# Fitting a nanobody to an acidic face of YbeY

How do you grip a surface where greasy side chains sit among carboxylates? Covering hydrophobic groups is usually favorable, but taking water away from a charge is costly unless something replaces it. This is the problem posed by our site on the alphaproteobacterial endoribonuclease YbeY.

Here is the target: MILGELDITRGDEAWLACDELITAAVKAALETCDQDTNGRACELSILLSDNDQVQELNREYREKDKPTNVLSFPALECEAPGELVLEPGPLHLGDIILAHGVVEVEAREQKITMEDHLTHLILHGVLHLLGYDHIEDEEAEVMESLEIALLKDFGIANPYASEAE

And here is the starting nanobody: QVQLQESGGGLVQAGGSLRLSCAASGTTSRISAGGWYRQAPGKERELVAGIAIFGRTIYADSVKGRFTISRDNAKNTVYLQMNSLKPEDTAVYYCAVTFYRGGGGFGRERYWGQGTQVTVSS

A model of the two together, with the target as the first chain:
Amino acid sequence: MILGELDITRGDEAWLACDELITAAVKAALETCDQDTNGRACELSILLSDNDQVQELNREYREKDKPTNVLSFPALECEAPGELVLEPGPLHLGDIILAHGVVEVEAREQKITMEDHLTHLILHGVLHLLGYDHIEDEEAEVMESLEIALLKDFGIANPYASEAE
Amino acid sequence: QVQLQESGGGLVQAGGSLRLSCAASGTTSRISAGGWYRQAPGKERELVAGIAIFGRTIYADSVKGRFTISRDNAKNTVYLQMNSLKPEDTAVYYCAVTFYRGGGGFGRERYWGQGTQVTVSS
Repeated sequence: MILGELDITRGDEAWLACDELITAAVKAALETCDQDTNGRACELSILLSDNDQVQELNREYREKDKPTNVLSFPALECEAPGELVLEPGPLHLGDIILAHGVVEVEAREQKITMEDHLTHLILHGVLHLLGYDHIEDEEAEVMESLEIALLKDFGIANPYASEAE
Repeated sequence: QVQLQESGGGLVQAGGSLRLSCAASGTTSRISAGGWYRQAPGKERELVAGIAIFGRTIYADSVKGRFTISRDNAKNTVYLQMNSLKPEDTAVYYCAVTFYRGGGGFGRERYWGQGTQVTVSS
């Protein structure tokens, strides 16, 4: 799959310069996922936000009143990329939102860089837009295997190593 | 069970306007992505307009500038304002929405309305 436009918006000033890293992670995830899009370039948006905004969305849409690291909201077209075509134009995948405070705490607790953790979470969020999931053990294994392979190309260690058994 | 109640269709003269609405009930989940599809006799179903969680909209080229999609999250409702209607807009219009599914992802399962007839006479 080929990246078209990527819209990155800051809702929290705590986010440092990361647009190139995010773009590289998005491209890598799309290039590995060989879904038929009829040659359409893919578009998505990423909101670099705070804990409060993510908590509100998590409450409203998942009935969980706490922040989480990343949420993904697929667009209608993303459900069946080859089935639905408005026009021969960009394929809209959806939206990803990240909570700076959660991401920062997790990186610190895992003793990894903010950049490596962000790279993982962007890959994770894009795979969710593409229909991968962590609900069932079989689905989790497929999604995690893709993430591990992609992270290796970025020189990032397997974040699931303690769970690989 | 989730139910989608569509309304606002009917017969209208060319150049007229209609407003479709699609309200979700039978769930506490809010609409994530919403949209309107249409199917004319003898044609494939096509996406007319879509609206994402943060309000970004997309439109078929044939309706750009004439149709406006919107949402009211408090009412769990999606609207399609159709202006400057043409006979070519005659079709059954279907609401489609997605909701939260478990596991941190949203929106693989689409829920469909029953369809509402829009007929534009010349």

All structures and outcomes here come from a predictive model, and real binding may differ. Numbering runs sequentially along each chain, without an antibody scheme. Each round alters the parent, meaning the best binder so far.

## I53->F and G104->V

We begin with I53->F in CDR2 and G104->V in CDR3. The isoleucine rests on target Y61, F73 and D95, while the glycine has no steady partner.

Binding after these changes is predicted to be weaker. The binder shifts, F53 adds target L57 and a backbone hydrogen bond to D95, and V104 grazes the target loop around H134. These contacts don't explain the loss, and we can't blame either change alone. The parent stays.

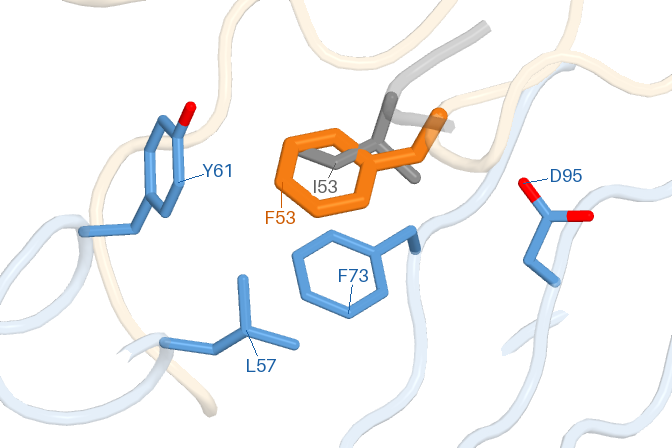
I53->F beside target L57, Y61, F73 and D95, with the old side chain gray, the new one orange and the target blue. Throughout, dashed lines are the polar contacts of just the one model drawn; the text counts only contacts that most of the models share.

## I53->E

Now take the same isoleucine, still against target Y61, F73 and D95, and make I53->E.

For this change, predicted binding is far lower, and the model cannot place the binder reliably. Probably a carboxylate is costly to bury between two rings and beside another acid.

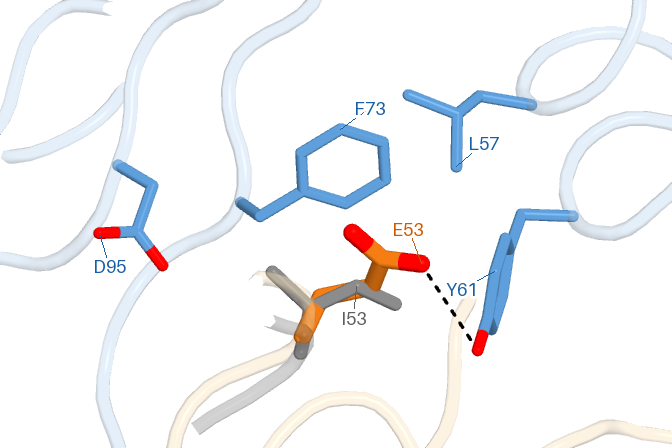
I53->E among target L57, Y61, F73 and D95.

## G34->M and F54->N

G34->M enlarges a CDR1 residue that brushes target L76. F54->N replaces a CDR2 ring lying on target L57, D95 and I97.

Together they are expected to make the nanobody bind much worse. No dependable pose emerges. Asparagine may cover the hydrophobic patch poorly, or methionine may not fit.

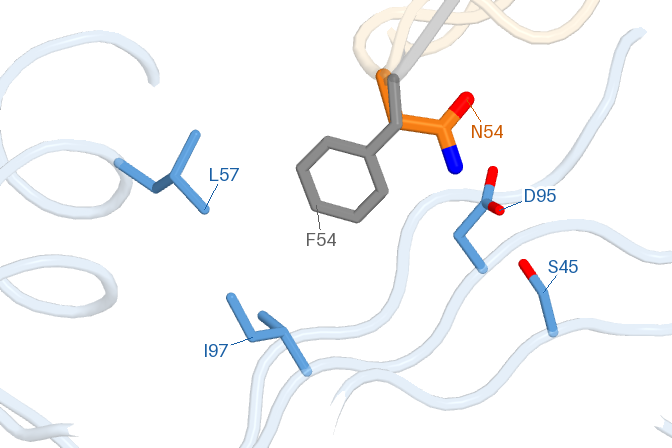
F54->N laid onto the parent's pose, with target S45, L57, D95 and I97.

## R108->Y

In CDR3, R108->Y replaces an arginine that forms a salt bridge with target E79, touches G131 and hydrogen bonds to the L130 backbone.

Relative to the parent, this strengthens the modelled association, so we carry it forward. The pose moves and Y108 settles on target P74. Binder S29 gains a hydrogen bond to target E63 and binder F106 reaches target H128, although binder Y100 leaves target Y61. Aromatic rings pack well on proline, which, with the rearrangement, may repay the lost salt bridge.

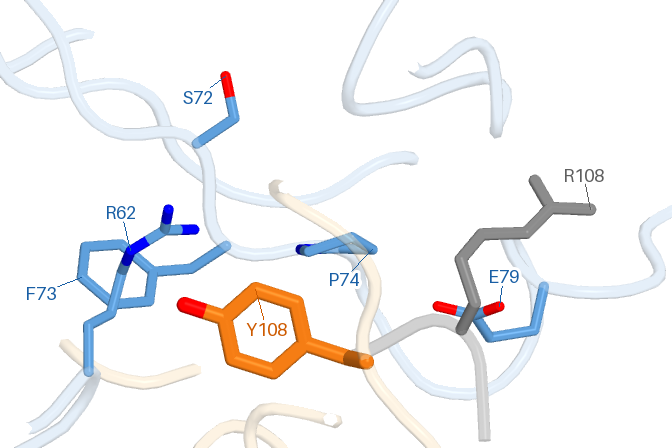
R108->Y with target R62, S72, F73, P74 and E79, the old binder laid onto the new pose.

## Y100->R

In our new parent, Y100 of CDR3 leans on target R62. What does Y100->R do?

With it applied, predicted binding is greatly reduced. R100 touches both Y61 and R62 on the target, but brings two positive charges together, and repulsion is the likely cost. Even an acidic surface has basic corners.

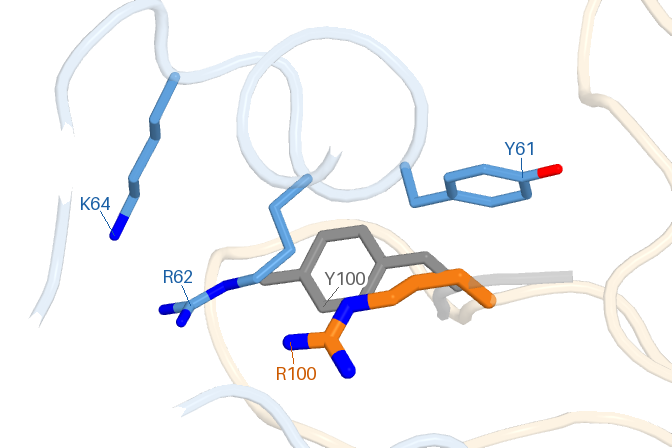
Y100->R near target Y61, R62 and K64.

## G107->R and Y108->E

Next come neighbors in CDR3, G107->R and Y108->E. The glycine skims target D133, and the tyrosine sits on P74.

On this prediction, the pair would make binding far weaker, with no trustworthy pose. Losing the ring could be responsible, as could losing glycine's backbone freedom.

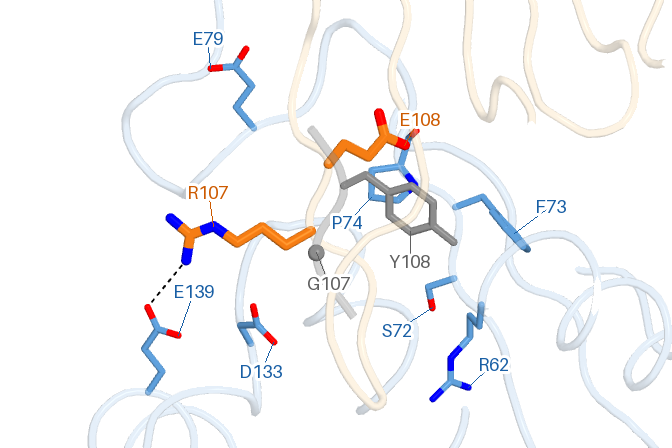
G107->R and Y108->E, with target residues including P74, E79 and D133.

## F54->Y

Back in CDR2, F54 now nestles against target L47, L57, D95 and I97. F54->Y adds a hydroxyl.

Binding after this change is computed to be far weaker, and the binder's placement becomes uncertain. This largely hydrophobic pocket plausibly lacks either room or a partner for the extra oxygen.

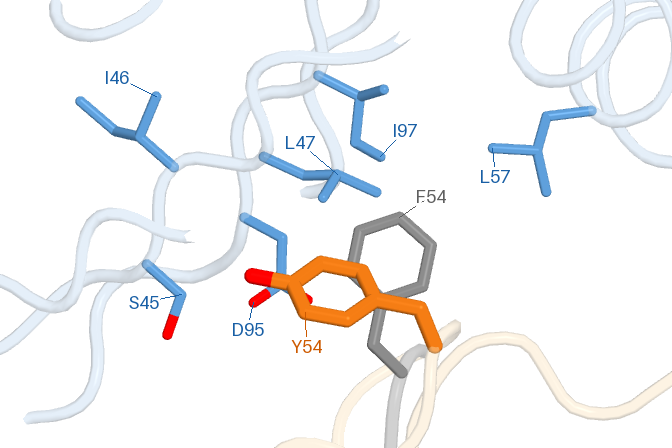
F54->Y amid target S45, I46, L47, L57, D95 and I97.

## Y100->F

Y100->F runs that chemistry backward, taking the hydroxyl off the CDR3 ring that lies against target R62.

For this change, expected binding is lower. F100 still meets that arginine, but binder F106 loses touch with it. The hydroxyl may help arrange the loop in this particular pose.

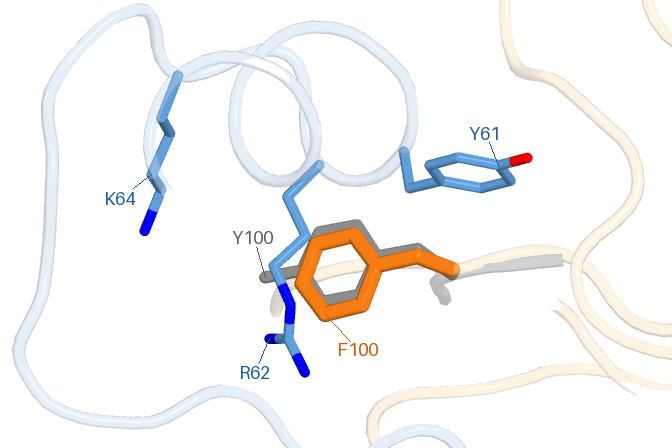
Y100->F alongside target Y61, R62 and K64.

## F106->L and R110->I

Staying in CDR3, F106->L replaces a ring touching target R62 and H128. R110->I replaces an arginine that lies on target L76 and hydrogen bonds to its backbone.

The pair makes the nanobody bind far worse in the model. In a shifted pose, L106 only brushes target H128 and D133, while I110 meets L76 and E79 without that hydrogen bond. Binder S29 also loses target E63. Fresh contacts with target Y61 and F73 apparently cannot compensate.

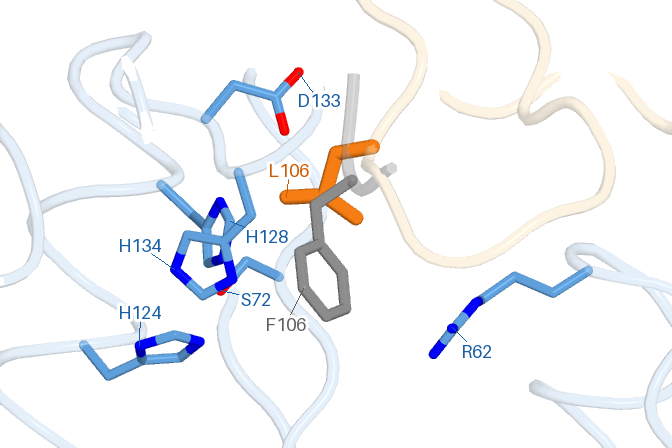
F106->L, with target residues including R62, H128 and D133.

## S29->K and Y100->F

S29->K replaces the CDR1 serine that hydrogen bonds to target E63, and Y100->F again trims the ring beside target R62.

Relative to the parent, the predicted association is about unchanged, and we keep the parent. K29 scarcely reaches E63, and F100 stays on R62. Since Y100->F alone is unfavorable, lysine may offset it through loose attraction to nearby acids.

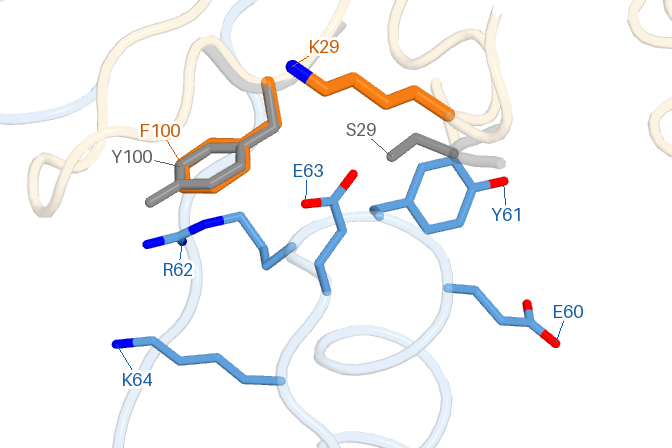
S29->K and Y100->F along target E60 through K64.

## S29->D and R30->S

Within CDR1, S29->D alters the partner of target E63. R30->S replaces an arginine that rests on target Y61 and holds E60 through a salt bridge and a backbone hydrogen bond.

With both applied, modelled binding is sharply reduced. S30 still touches both residues and hydrogen bonds to E60, but the salt bridge is gone and D29 has no lasting contact. A more negative loop probably suits these two glutamates poorly.

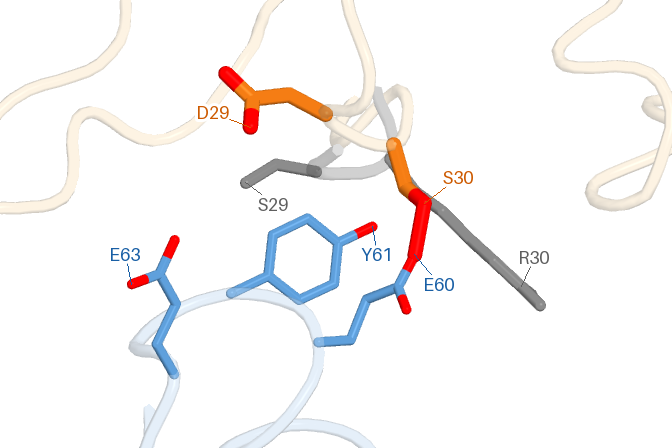
S29->D and R30->S facing target E60, Y61 and E63.

## A52->R and I58->R

Now consider A52->R and I58->R in CDR2. The alanine just reaches target H92 and D95, and the isoleucine lies on H92.

On this prediction, the changes would make binding stronger, and both enter the parent. R52 forms a salt bridge with target D95 and rests on A75 and G94. R58 pairs with target E77, keeps H92 and hydrogen bonds to the P90 backbone. The new charge pairs seem to outweigh a few lost contacts and R58's closeness to target R40, though we can't divide the credit.

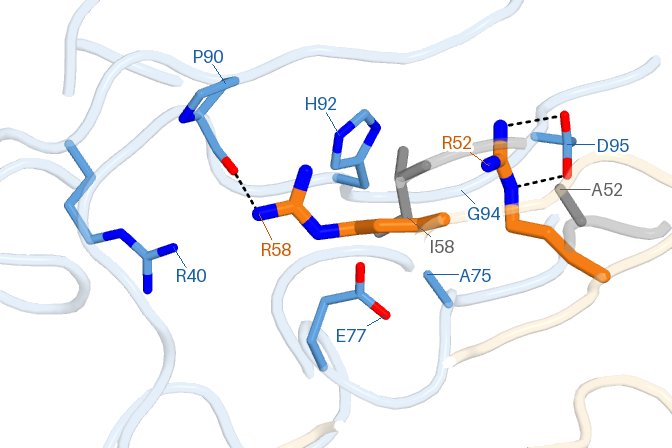
A52->R and I58->R, with target residues including R40, E77, H92 and D95.

## R30->E and Y100->D

R30->E reverses the CDR1 charge paired with target E60. Y100->D replaces the CDR3 tyrosine that touches target R62 and now hydrogen bonds to K64.

Binding after these changes is predicted to be much weaker, with no reliable pose. Aspartate might look suited to those basic neighbors, but it gives up the ring's packing, while binder E30 would likely repel target E60.

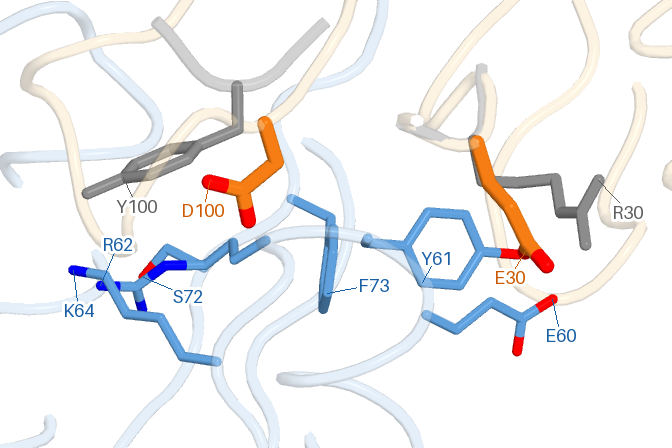
R30->E and Y100->D laid onto the parent's pose, near target E60, Y61, R62 and K64.

## I53->F and Y100->P

I53->F returns, at the CDR2 position against target Y61, F73 and D95. With it comes Y100->P, replacing the CDR3 partner of target R62 and K64.

For this pair, computed binding is higher, and we keep both. The pose shifts, and F53 covers target L57, Y61 and F73, with a backbone hydrogen bond to D95. P100 meets target Y61, R62 and F73, while binder R30 gives up its salt bridge.

Recall that I53->F fares worse alongside G104->V in an earlier parent. Proline may shape CDR3 so that both new residues share the target's rings, but neither change is tested alone.

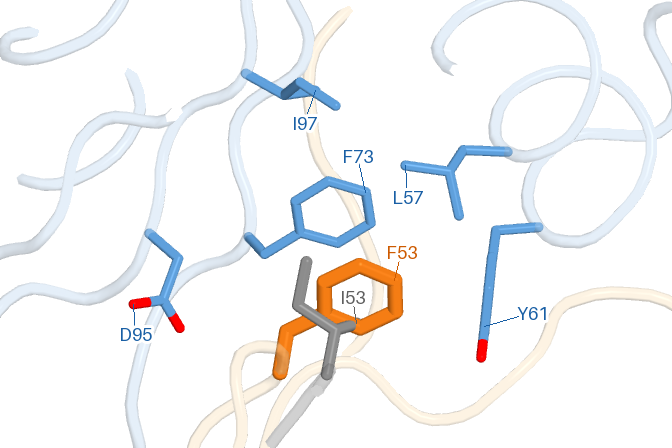
I53->F against target L57, Y61, F73, D95 and I97.

## S32->H and G104->D

S32->H replaces a CDR1 serine that touches target F73 and hydrogen bonds to the P74 backbone. G104->D alters a CDR3 glycine grazing target R62 and I135.

These are predicted to make the nanobody bind far worse, leaving its position unresolved. Histidine may crowd a snug spot, or aspartate may disturb CDR3.

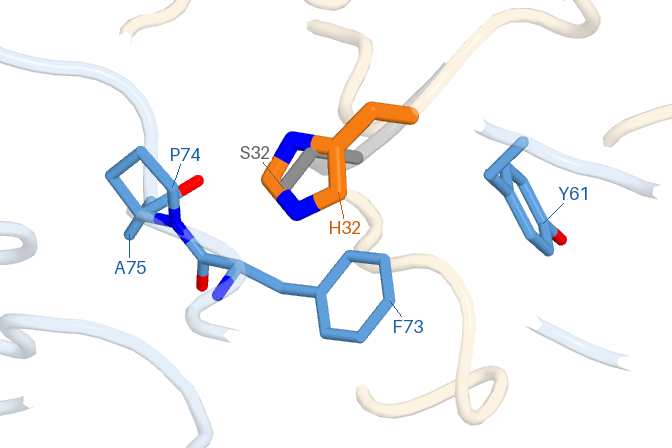
S32->H next to target Y61, F73, P74 and A75.

## R101->K and F106->Y

In CDR3, R101->K replaces a residue lying on target P74 and H128 and bonded backbone to backbone with S72. F106->Y modifies a ring that now only skims target I135.

Relative to the parent, the modelled association hardly alters, so neither is kept. K101 loses steady contact, while Y106 meets target R62, H128 and H134 and makes backbone hydrogen bonds to R62 and D133. Gains and losses plausibly cancel.

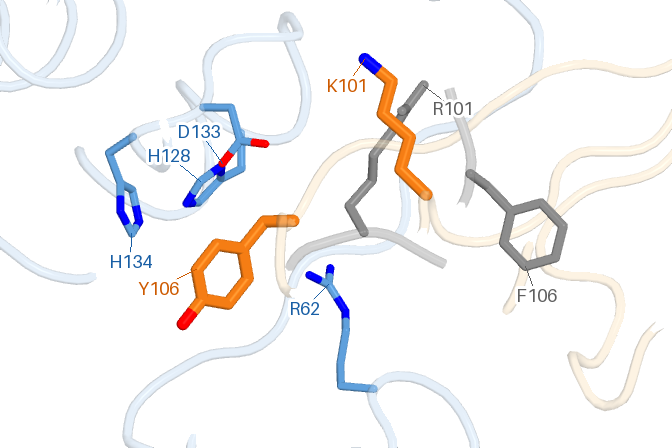
R101->K and F106->Y with target R62, H128, D133 and H134, the old binder laid onto the new pose.

## F106->Y and Y108->E

Here F106->Y, near target I135, is paired with Y108->E. The parent's Y108 now rests on target P81 and G131, hydrogen bonding to the latter's backbone.

With both applied, expected binding is reduced. Both new residues make only glancing contact around target D133, and binder R58 loses its hydrogen bond to target P90. Trading a packed ring for an acid near another acid is a likely cause, though it isn't isolated.

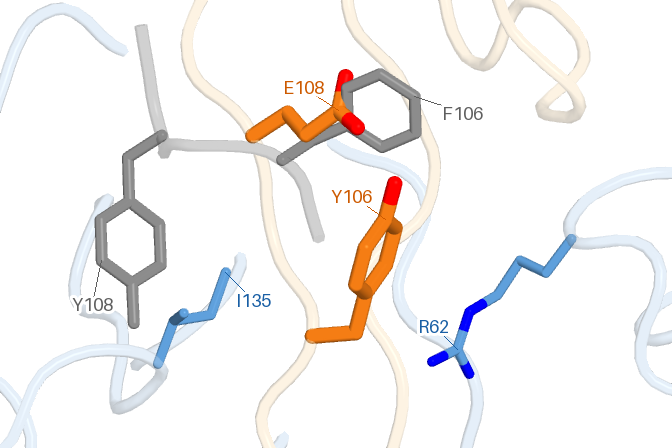
F106->Y and Y108->E with target R62 and I135, the old binder laid onto the new pose.

## A96->M and R101->W

A96->M enlarges a residue at the base of CDR3 that lightly touches target L76. R101->W replaces the partner of target S72, P74 and H128.

On this prediction, the pair would make binding much weaker. With no credible pose to inspect, we can only suspect that one or both side chains are too bulky.

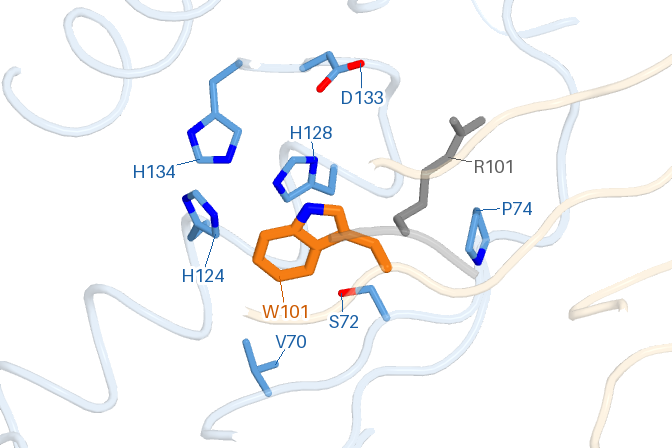
R101->W, with target residues including S72, P74 and H128.

## A52->R, I53->F, I58->R, Y100->P and R108->Y together

Our best design carries these five changes. It is predicted to bind far better than the start, with a confidently modelled interface.

Its sequence is: QVQLQESGGGLVQAGGSLRLSCAASGTTSRISAGGWYRQAPGKERELVAGIRFFGRTRYADSVKGRFTISRDNAKNTVYLQMNSLKPEDTAVYYCAVTFPRGGGGFGYERYWGQGTQVTVSS

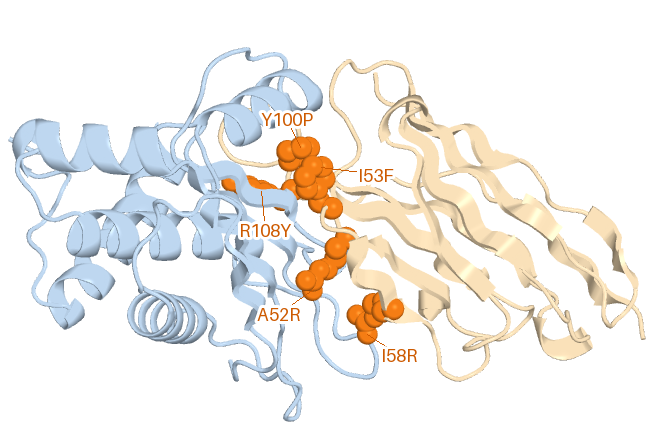
The whole final complex, with the target pale blue, the binder pale orange and the changed side chains as orange spheres.

So what does this target want? The predictions favor a hydrophobic center, with binder F53 and P100 sharing target Y61 and F73, and phenylalanine retained at binder position 54. Around it, they favor arginines facing acids: binder R52 with target E43 and D95, R56 with E5 and E43, R58 with E77, and R110 with E79. Yet at binder position 108, they prefer tyrosine to a salt-bridging arginine.

The favored design also keeps small hydrogen-bonding residues at binder positions 28, 29 and 32, and R101 against target P74 and H128.

The predictions argue against an acid at binder position 53, a hydroxyl on the ring at 54, and arginine at 100. Less directly, through paired changes, they discourage acids at 29, 30 and 108, and extra bulk at 32, 96 and 101. Above all, they favor matching each side chain to its immediate neighbors on the target.